Antibody mutations against a bacterial UPF0033 domain-containing protein

The surface this antibody Fv covers on its target, a bacterial UPF0033 domain-containing protein, is mostly helical, with a short stretch of loop and a mix of hydrophobic, polar and charged side chains.

Target sequence: MIKIDCLGYSCPIPVIKLKQKHSLIMEGEEILLVTDHNLAVENIEYYCNLNKFKCSSEEVIDGVWEITISK

Starting antibody: VH: QVQLVQSGAEVKKPGSSVKVSCKASGYTFTMDFMSWVRQAPGQGLEWMGRIEPLFAYINYAQKFQGRVTITADKSTSTAYMELSSLRSEDTAVYYCARDLIADPRSVEMDYWGQGTTVTVSS VL: QSVLTQPPSASGTPGQRVTISCSGSSSNIGSGSVNWYQQLPGTAPKLLIYDNDERHRGVPDRFSGSKSGTSASLAISGLQSEDEADYYCAAWDSSLDAGVFGGGIKLTVL

Computed backbone of the complex, before any changes:
Amino acid sequence: MIKIDCLGYSCPIPVIKLKQKHSLIMEGEEILLVTDHNLAVENIEYYCNLNKFKCSSEEVIDGVWEITISK
Amino acid sequence: QVQLVQSGAEVKKPGSSVKVSCKASGYTFTMDFMSWVRQAPGQGLEWMGRIEPLFAYINYAQKFQGRVTITADKSTSTAYMELSSLRSEDTAVYYCARDLIADPRSVEMDYWGQGTTVTVSS
Amino acid sequence: QSVLTQPPSASGTPGQRVTISCSGSSSNIGSGSVNWYQQLPGTAPKLLIYDNDERHRGVPDRFSGSKSGTSASLAISGLQSEDEADYYCAAWDSSLDAGVFGGGIKLTVL
Repeated sequence: MIKIDCLGYSCPIPVIKLKQKHSLIMEGEEILLVTDHNLAVENIEYYCNLNKFKCSSEEVIDGVWEITISK
Repeated sequence: QVQLVQSGAEVKKPGSSVKVSCKASGYTFTMDFMSWVRQAPGQGLEWMGRIEPLFAYINYAQKFQGRVTITADKSTSTAYMELSSLRSEDTAVYYCARDLIADPRSVEMDYWGQGTTVTVSS
Repeated sequence: QSVLTQPPSASGTPGQRVTISCSGSSSNIGSGSVNWYQQLPGTAPKLLIYDNDERHRGVPDRFSGSKSGTSASLAISGLQSEDEADYYCAAWDSSLDAGVFGGGIKLTVL
């Protein structure tokens, strides 16, 4: 599992950091991405849907989301 | 093979606009930035801006802010740069270049279009 | 004026080593990666060095890059006549939220 810490980063940085791991996801790696920007959650969910990646998000504390991404 | 094919040369009058296209092939268009760079005759390279084509996030060089519009059409894998209120000093070769997303704090332009000559003359 | 500073020209003879400099600030070279571009006459630029010191595919190992503080250098060992070109450094500037180039340096091989 690869962790991507995106706390404090605004769009488009979180989805860019996820795109950098695209080939690893295709190879079967799991990603845990952490963000404090709701728009980043929406962008990441859209990116995952477009690429047919499994994507689940959870607001783990107020204003902080964890997103799990896998092939 | 990655290719960037730009629209043809243009001759424009001062005060008009030009829109240059850049058709990408050989890679997934929405995975990387597309940058625009110009070069006036006998001058150096000048970065104009770039677009993240999936979500249309754009950075413009301050010099061009308000005159340049960069867009992308995901369905045709084509980026566009439009420069308005043209002046004679806008005479240049305009390049598109794929700008790798590997580091968003970088300008790593690994493939370049052939260039589009824009001449502004009265 | 360009945000990154390069001397306007340099020269060397075949077989020599030349060093091409690029000076920036904490908001660009000091905080990020430097890339180098070669432009042969009448052609589009091509990527030469990325991530400060990595050679792009097909670039001979006589080209090398380095970075120290807010400055970067491109070194060419074993200079050849085909190395006669313009060379640009480039970086992202975090205060401008923009890509920036050096003014370019014309390398002449005598």

All structures and binding outcomes here are predictions, with no affinity measurements behind them. Residues are numbered sequentially along each chain, not by an antibody scheme. Each variant is made from and compared with the reference, the best design so far.

Problem: How does the starting design respond to heavy-chain T30->Y in CDR-H1 with F55->N and Y57->W in CDR-H2?

Solution: It becomes far less likely to bind, by the model, so the mutations are dropped. In the reference, heavy-chain T30 makes a backbone hydrogen bond to target K19, and heavy-chain F55 lies against target V15, N43 and Y46. Heavy-chain Y57 covers target C11 and P12 and hydrogen-bonds to N43. The variant has no reliable pose. Disturbed aromatic packing is a plausible cause, but no mutation can be singled out.

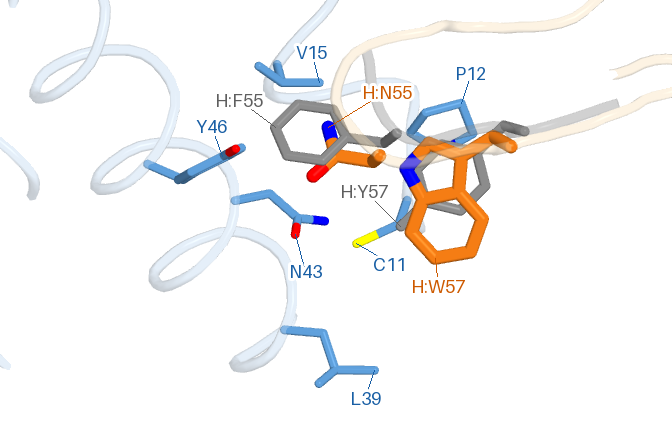
Heavy-chain Y57->W and F55->N, with old side chains gray, new ones orange, and target residues including P12, V15, N43 and Y46 blue. Throughout, dashed lines are the polar contacts of just the one model drawn; the text goes by what most predictions agree on, which may be fewer bonds.

Problem: What does heavy-chain M31->Q in CDR-H1 do alone?

Solution: By the model, this variant is less likely to bind, and the reference stands. The methionine rests against target K19 and H22, whereas the glutamine variant cannot be placed with confidence. A polar amide may replace that packing poorly in this background.

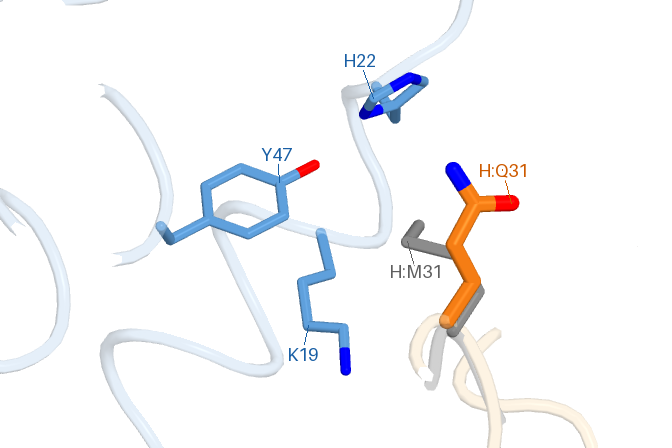
Heavy-chain M31->Q beside target K19, H22 and Y47.

Problem: What follows from heavy-chain M31->T and F33->H in CDR-H1, together with Y57->W?

Solution: The model makes binding far less likely, and none is kept. The original side chains touch target K19 and H22, I16, and C11, P12 and N43, respectively. No dependable pose emerges, perhaps because two hydrophobic groups turn polar while a third ring grows.

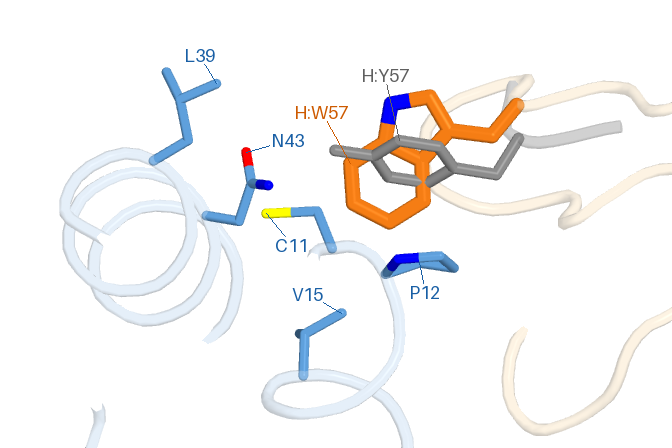
Heavy-chain Y57->W near target C11, P12, V15 and N43.

Problem: How does heavy-chain M31->Q fare alongside heavy-chain P104->E in CDR-H3 and light-chain N52->D in CDR-L2?

Solution: The variant is about as likely to bind as the reference, by the model, and does not replace it. Heavy-chain Q31 leans on target K19 and hydrogen-bonds to its backbone and to target Y47. Heavy-chain E104 keeps the proline's contact with target I13 but not I16, and heavy-chain I101 loses target K19. Light-chain position 52 has no stable contact either way. Gains and losses may cancel.

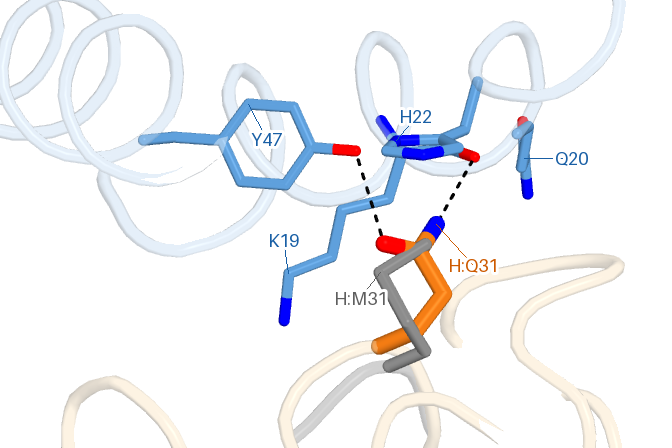
Heavy-chain M31->Q with target K19, Q20, H22 and Y47.

Problem: What happens with only heavy-chain P104->D?

Solution: The modelled likelihood of binding is essentially unchanged, and the reference stays. Proline sits against target I13 and I16, while aspartate only grazes target Y9, I13 and K17. The proline's packing therefore seems dispensable.

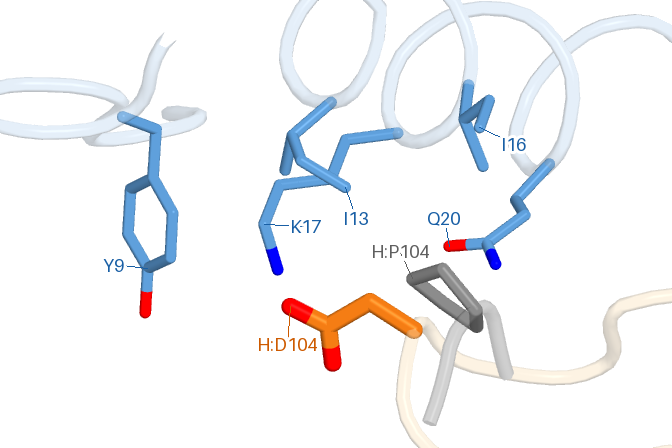
Heavy-chain P104->D near target Y9, I13, I16 and K17.

Problem: What comes of combining heavy-chain M31->Q with D103->E and P104->D in CDR-H3?

Solution: This variant is more likely to bind, by the model, and becomes the reference with all three mutations. Heavy-chain D103 merely brushes target Q20, but heavy-chain E103 forms a salt bridge with target K21. Heavy-chain Q31 rests on target H22, and heavy-chain D104 has no lasting contact.

Elsewhere, heavy-chain E52 gains packing against target I16 and K19, and heavy-chain F55 against target P12. Heavy-chain F33 loses target I16, heavy-chain Y57 loses target C11, and heavy-chain I101 gives up its backbone hydrogen bond to target Q20. Glutamate's extra methylene plausibly brings its charge within reach of the lysine. Neither companion mutation helps alone, but D103->E is not isolated, so the credit belongs to the combination.

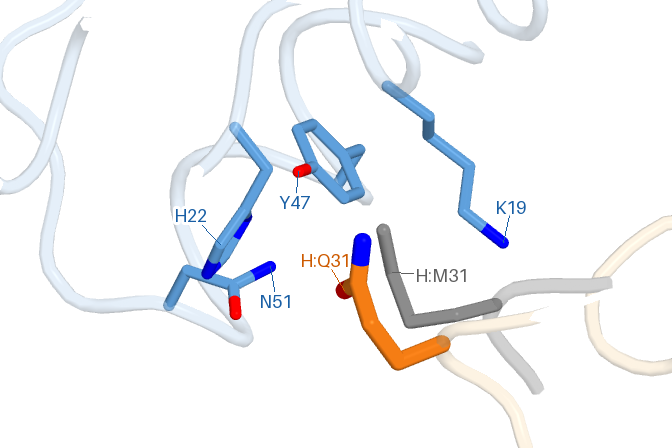
Heavy-chain M31->Q beside target K19, H22, Y47 and N51.

Problem: How do heavy-chain Q31->V, E52->Y in CDR-H2 and A102->T in CDR-H3 affect this reference?

Solution: Binding is far less likely, by the model, and they are discarded. In the reference, heavy-chain Q31 meets target H22, heavy-chain E52 forms a salt bridge with target K19, and heavy-chain A102 skims target Q20. The variant's placement is uncertain, but a bulky, neutral tyrosine cannot preserve the charge pair, which may contribute.

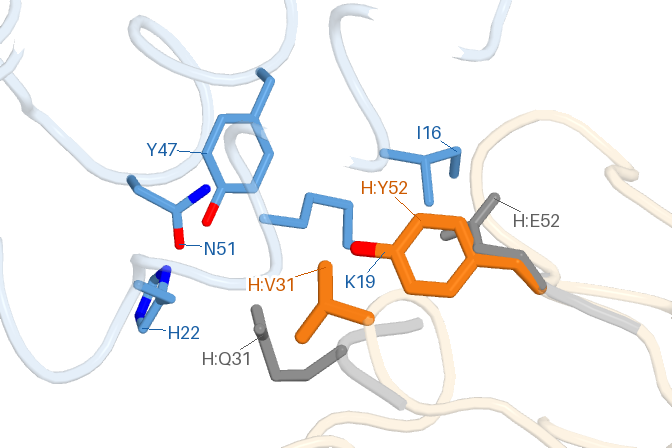
Heavy-chain E52->Y and Q31->V, overlaid on the reference pose near target I16, K19, H22 and Y47.

Problem: What is the effect of heavy-chain Y57->L with I101->R and E103->Y in CDR-H3?

Solution: The model finds the variant far less likely to bind, so the reference holds. There, heavy-chain Y57 covers target P12, I13 and I16, heavy-chain I101 lies along target K19 and Q20, and heavy-chain E103 pairs with target K21. No trustworthy pose results. Adding a positive charge while removing a negative one probably suits these lysines badly.

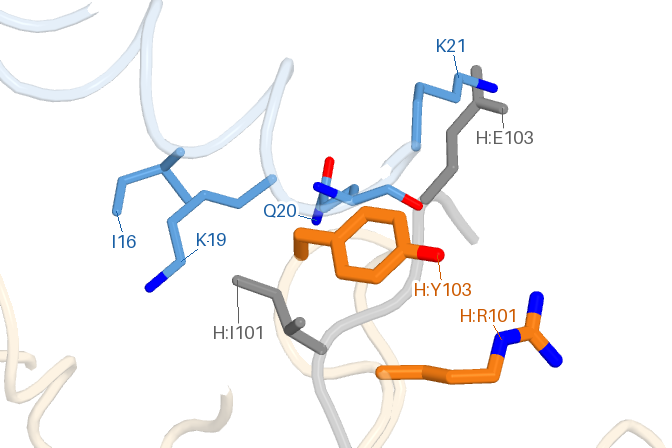
Heavy-chain E103->Y and I101->R, overlaid on the reference pose near target I16, K19, Q20 and K21.

Problem: What if the heavy chain takes E52->I, Y57->L and E103->Q?

Solution: It yields a variant far less likely to bind, by the model, which is set aside. Neither isoleucine nor glutamine can keep the salt bridges to target K19 and K21, and leucine removes the ring over target P12, I13 and I16. Without a reliable pose, these remain possible causes.

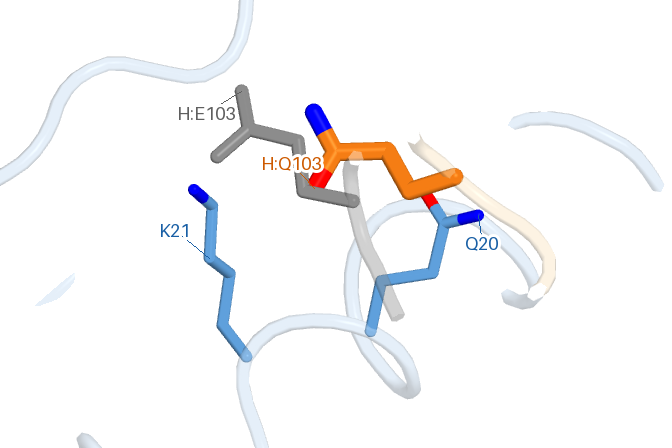
Heavy-chain E103->Q, overlaid on the reference pose beside target Q20 and K21.

Problem: How does the single mutation heavy-chain F55->P compare?

Solution: By the model, it leaves the antibody far less likely to bind and is not kept. Phenylalanine nestles among target P12, V15, N43 and Y46, and the proline variant finds no convincing pose. Proline offers much less surface and restricts the backbone, so lost packing or a distorted CDR-H2 could be responsible.

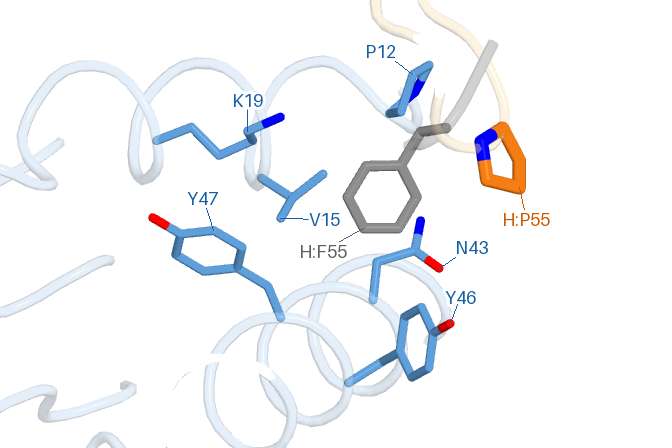
Heavy-chain F55->P, overlaid on the reference pose among target P12, V15, N43 and Y46.

Problem: What results from heavy-chain E52->D, F55->R and E103->D?

Solution: This combination is far less likely to bind, by the model, and the reference remains. The aspartates keep their charge but may be too short for target K19 and K21, while arginine brings a charge to the largely hydrophobic patch around target V15 and Y46. The pose is too uncertain to confirm either idea.

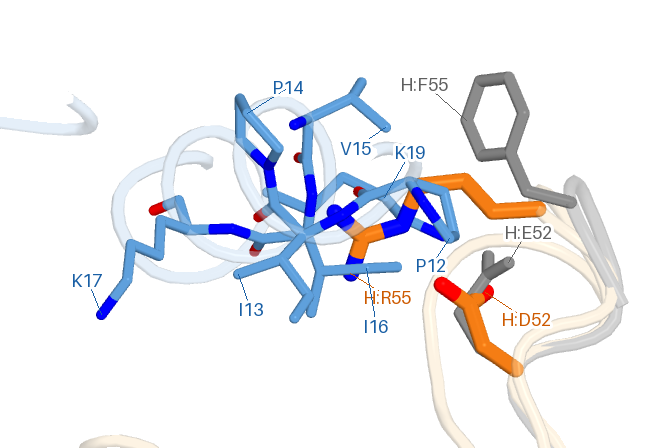
Heavy-chain F55->R and E52->D, overlaid on the reference pose near target P12, V15, I16 and K19.

Problem: Where do heavy-chain F55->W, Y57->W and I101->L lead?

Solution: They make binding far less likely, by the model, and are dropped. The original rings span target P12, I13, V15, I16, N43 and Y46, and the isoleucine meets target K19 and Q20. Each replacement stays in its chemical class, yet no firm pose appears, suggesting that size and shape matter as well as hydrophobicity.

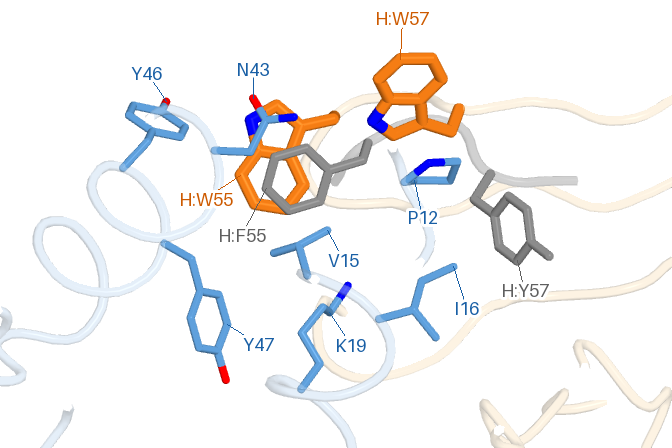
Heavy-chain F55->W and Y57->W near target P12, V15, I16, N43 and Y46.

Problem: What about heavy-chain L54->Y and Y57->R in CDR-H2 with R105->K in CDR-H3?

Solution: The model rates this variant far less likely to bind, leaving the reference in place. Heavy-chain L54 ordinarily touches target L50, heavy-chain Y57 covers target P12, I13 and I16, and heavy-chain R105 has no steady partner. The variant cannot be positioned reliably. Arginine may be a poor match for the nonpolar patch, and tyrosine may crowd the leucine's site.

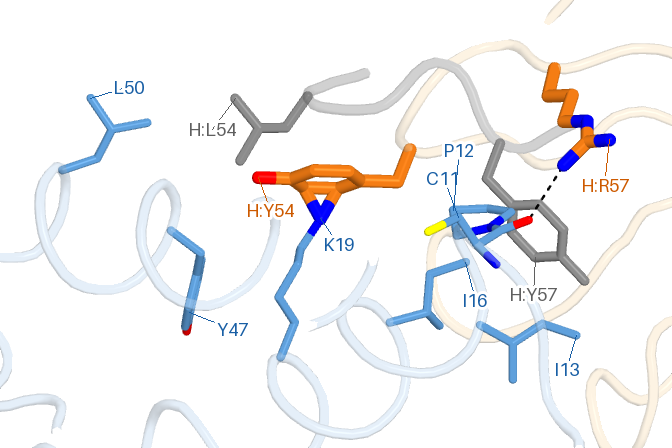
Heavy-chain Y57->R and L54->Y near target P12, I13, I16, Y47 and L50.

Problem: How do heavy-chain Q31->N and R105->N fare with light-chain D97->G in CDR-L3?

Solution: The variant is less likely to bind, by the model, and is not adopted. Where heavy-chain Q31 rests on target H22, the shorter asparagine only grazes target K19, and heavy-chain E52 loses its packing against that lysine. Heavy-chain N105 brushes target Q20, while light-chain position 97 has no stable contact before or after. Reduced reach at heavy-chain position 31 is one possible explanation.

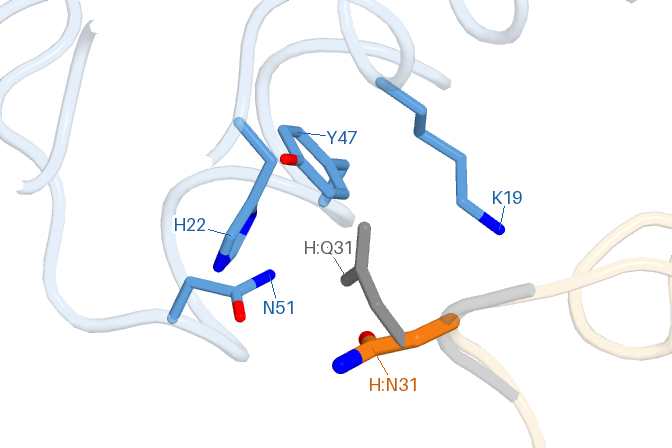
Heavy-chain Q31->N beside target K19, H22, Y47 and N51.

Problem: What does heavy-chain R105->S do by itself?

Solution: By the model, the antibody is more likely to bind, and this variant becomes the reference. Arginine has no persistent contact and serine just skims target Q20, so direct contacts explain little. Elsewhere, heavy-chain Q31 gains hydrogen bonds to target Y47 and the target K19 backbone, and heavy-chain F33 regains target I16. Heavy-chain E52 loses packing against target I16 and K19, as does heavy-chain F55 against target P12. A small, neutral residue may let the loops settle differently, although asparagine here brings no net gain when combined with other mutations.

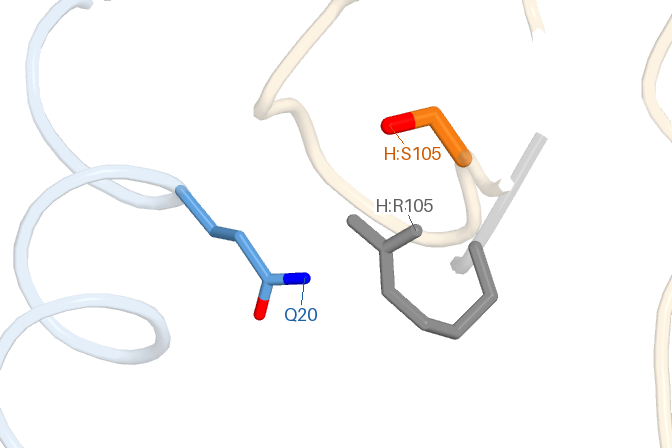
Heavy-chain R105->S beside target Q20.

Problem: What follows from heavy-chain I101->L alone?

Solution: The variant is less likely to bind, by the model, so isoleucine stays. Leucine keeps the contacts with target K19 and Q20 but misses I16. Heavy-chain Q31 loses its hydrogen bonds, and heavy-chain F33 also leaves target I16. New packing of heavy-chain E52 and Y57 against target I16, and heavy-chain F55 against target P12, apparently does not compensate. Isoleucine's branch close to the backbone may fit this helix better.

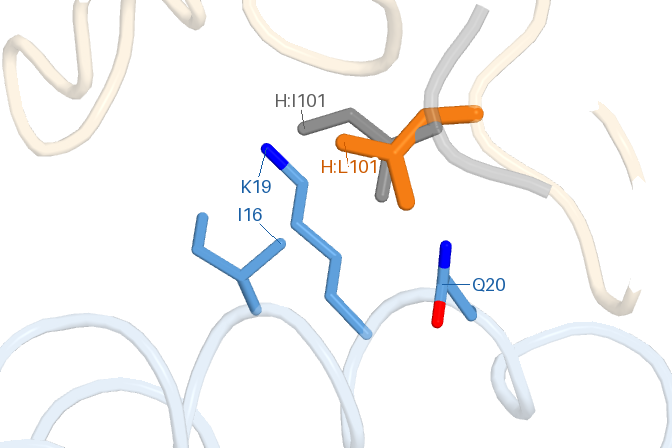
Heavy-chain I101->L beside target I16, K19 and Q20.

The best design overall carries heavy-chain M31->Q, D103->E, P104->D and R105->S, with the light chain unchanged. By the model, it is far more likely to bind than the starting design, though confidence in its interface is only moderate.

Final antibody: VH: QVQLVQSGAEVKKPGSSVKVSCKASGYTFTQDFMSWVRQAPGQGLEWMGRIEPLFAYINYAQKFQGRVTITADKSTSTAYMELSSLRSEDTAVYYCARDLIAEDSSVEMDYWGQGTTVTVSS VL: QSVLTQPPSASGTPGQRVTISCSGSSSNIGSGSVNWYQQLPGTAPKLLIYDNDERHRGVPDRFSGSKSGTSASLAISGLQSEDEADYYCAAWDSSLDAGVFGGGIKLTVL

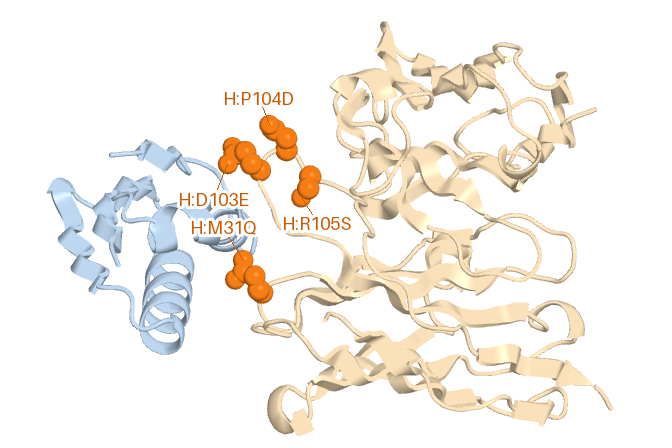
The whole final complex, with the target pale blue, the antibody pale orange, and side chains that differ from the start as orange spheres.

For this target, the predictions favor a heavy-chain interface that combines closely fitted hydrophobic groups with acidic partners for the lysines. Glutamates at heavy-chain positions 52 and 103 pair with target K19 and K21. Heavy-chain F55 supplies a ring for target V15, N43 and Y46, and heavy-chain I101 fits target I16, K19 and Q20; single mutations support both choices. Heavy-chain F33 meets target I16, heavy-chain L54 meets target Y46, Y47 and L50, and heavy-chain Y57 meets target C11, P12 and N43, though these three are varied only in combinations.

Glutamine at heavy-chain position 31 offers hydrogen bonds to target K19 and Y47, but its value appears to depend on the accompanying CDR-H3. In that loop, serine is favored over arginine at position 105, and position 104 tolerates an acid. The predictions argue against proline at heavy-chain position 55, leucine at 101, and combinations that neutralize or shorten the glutamates or put tryptophan or arginine in place of the CDR-H2 rings.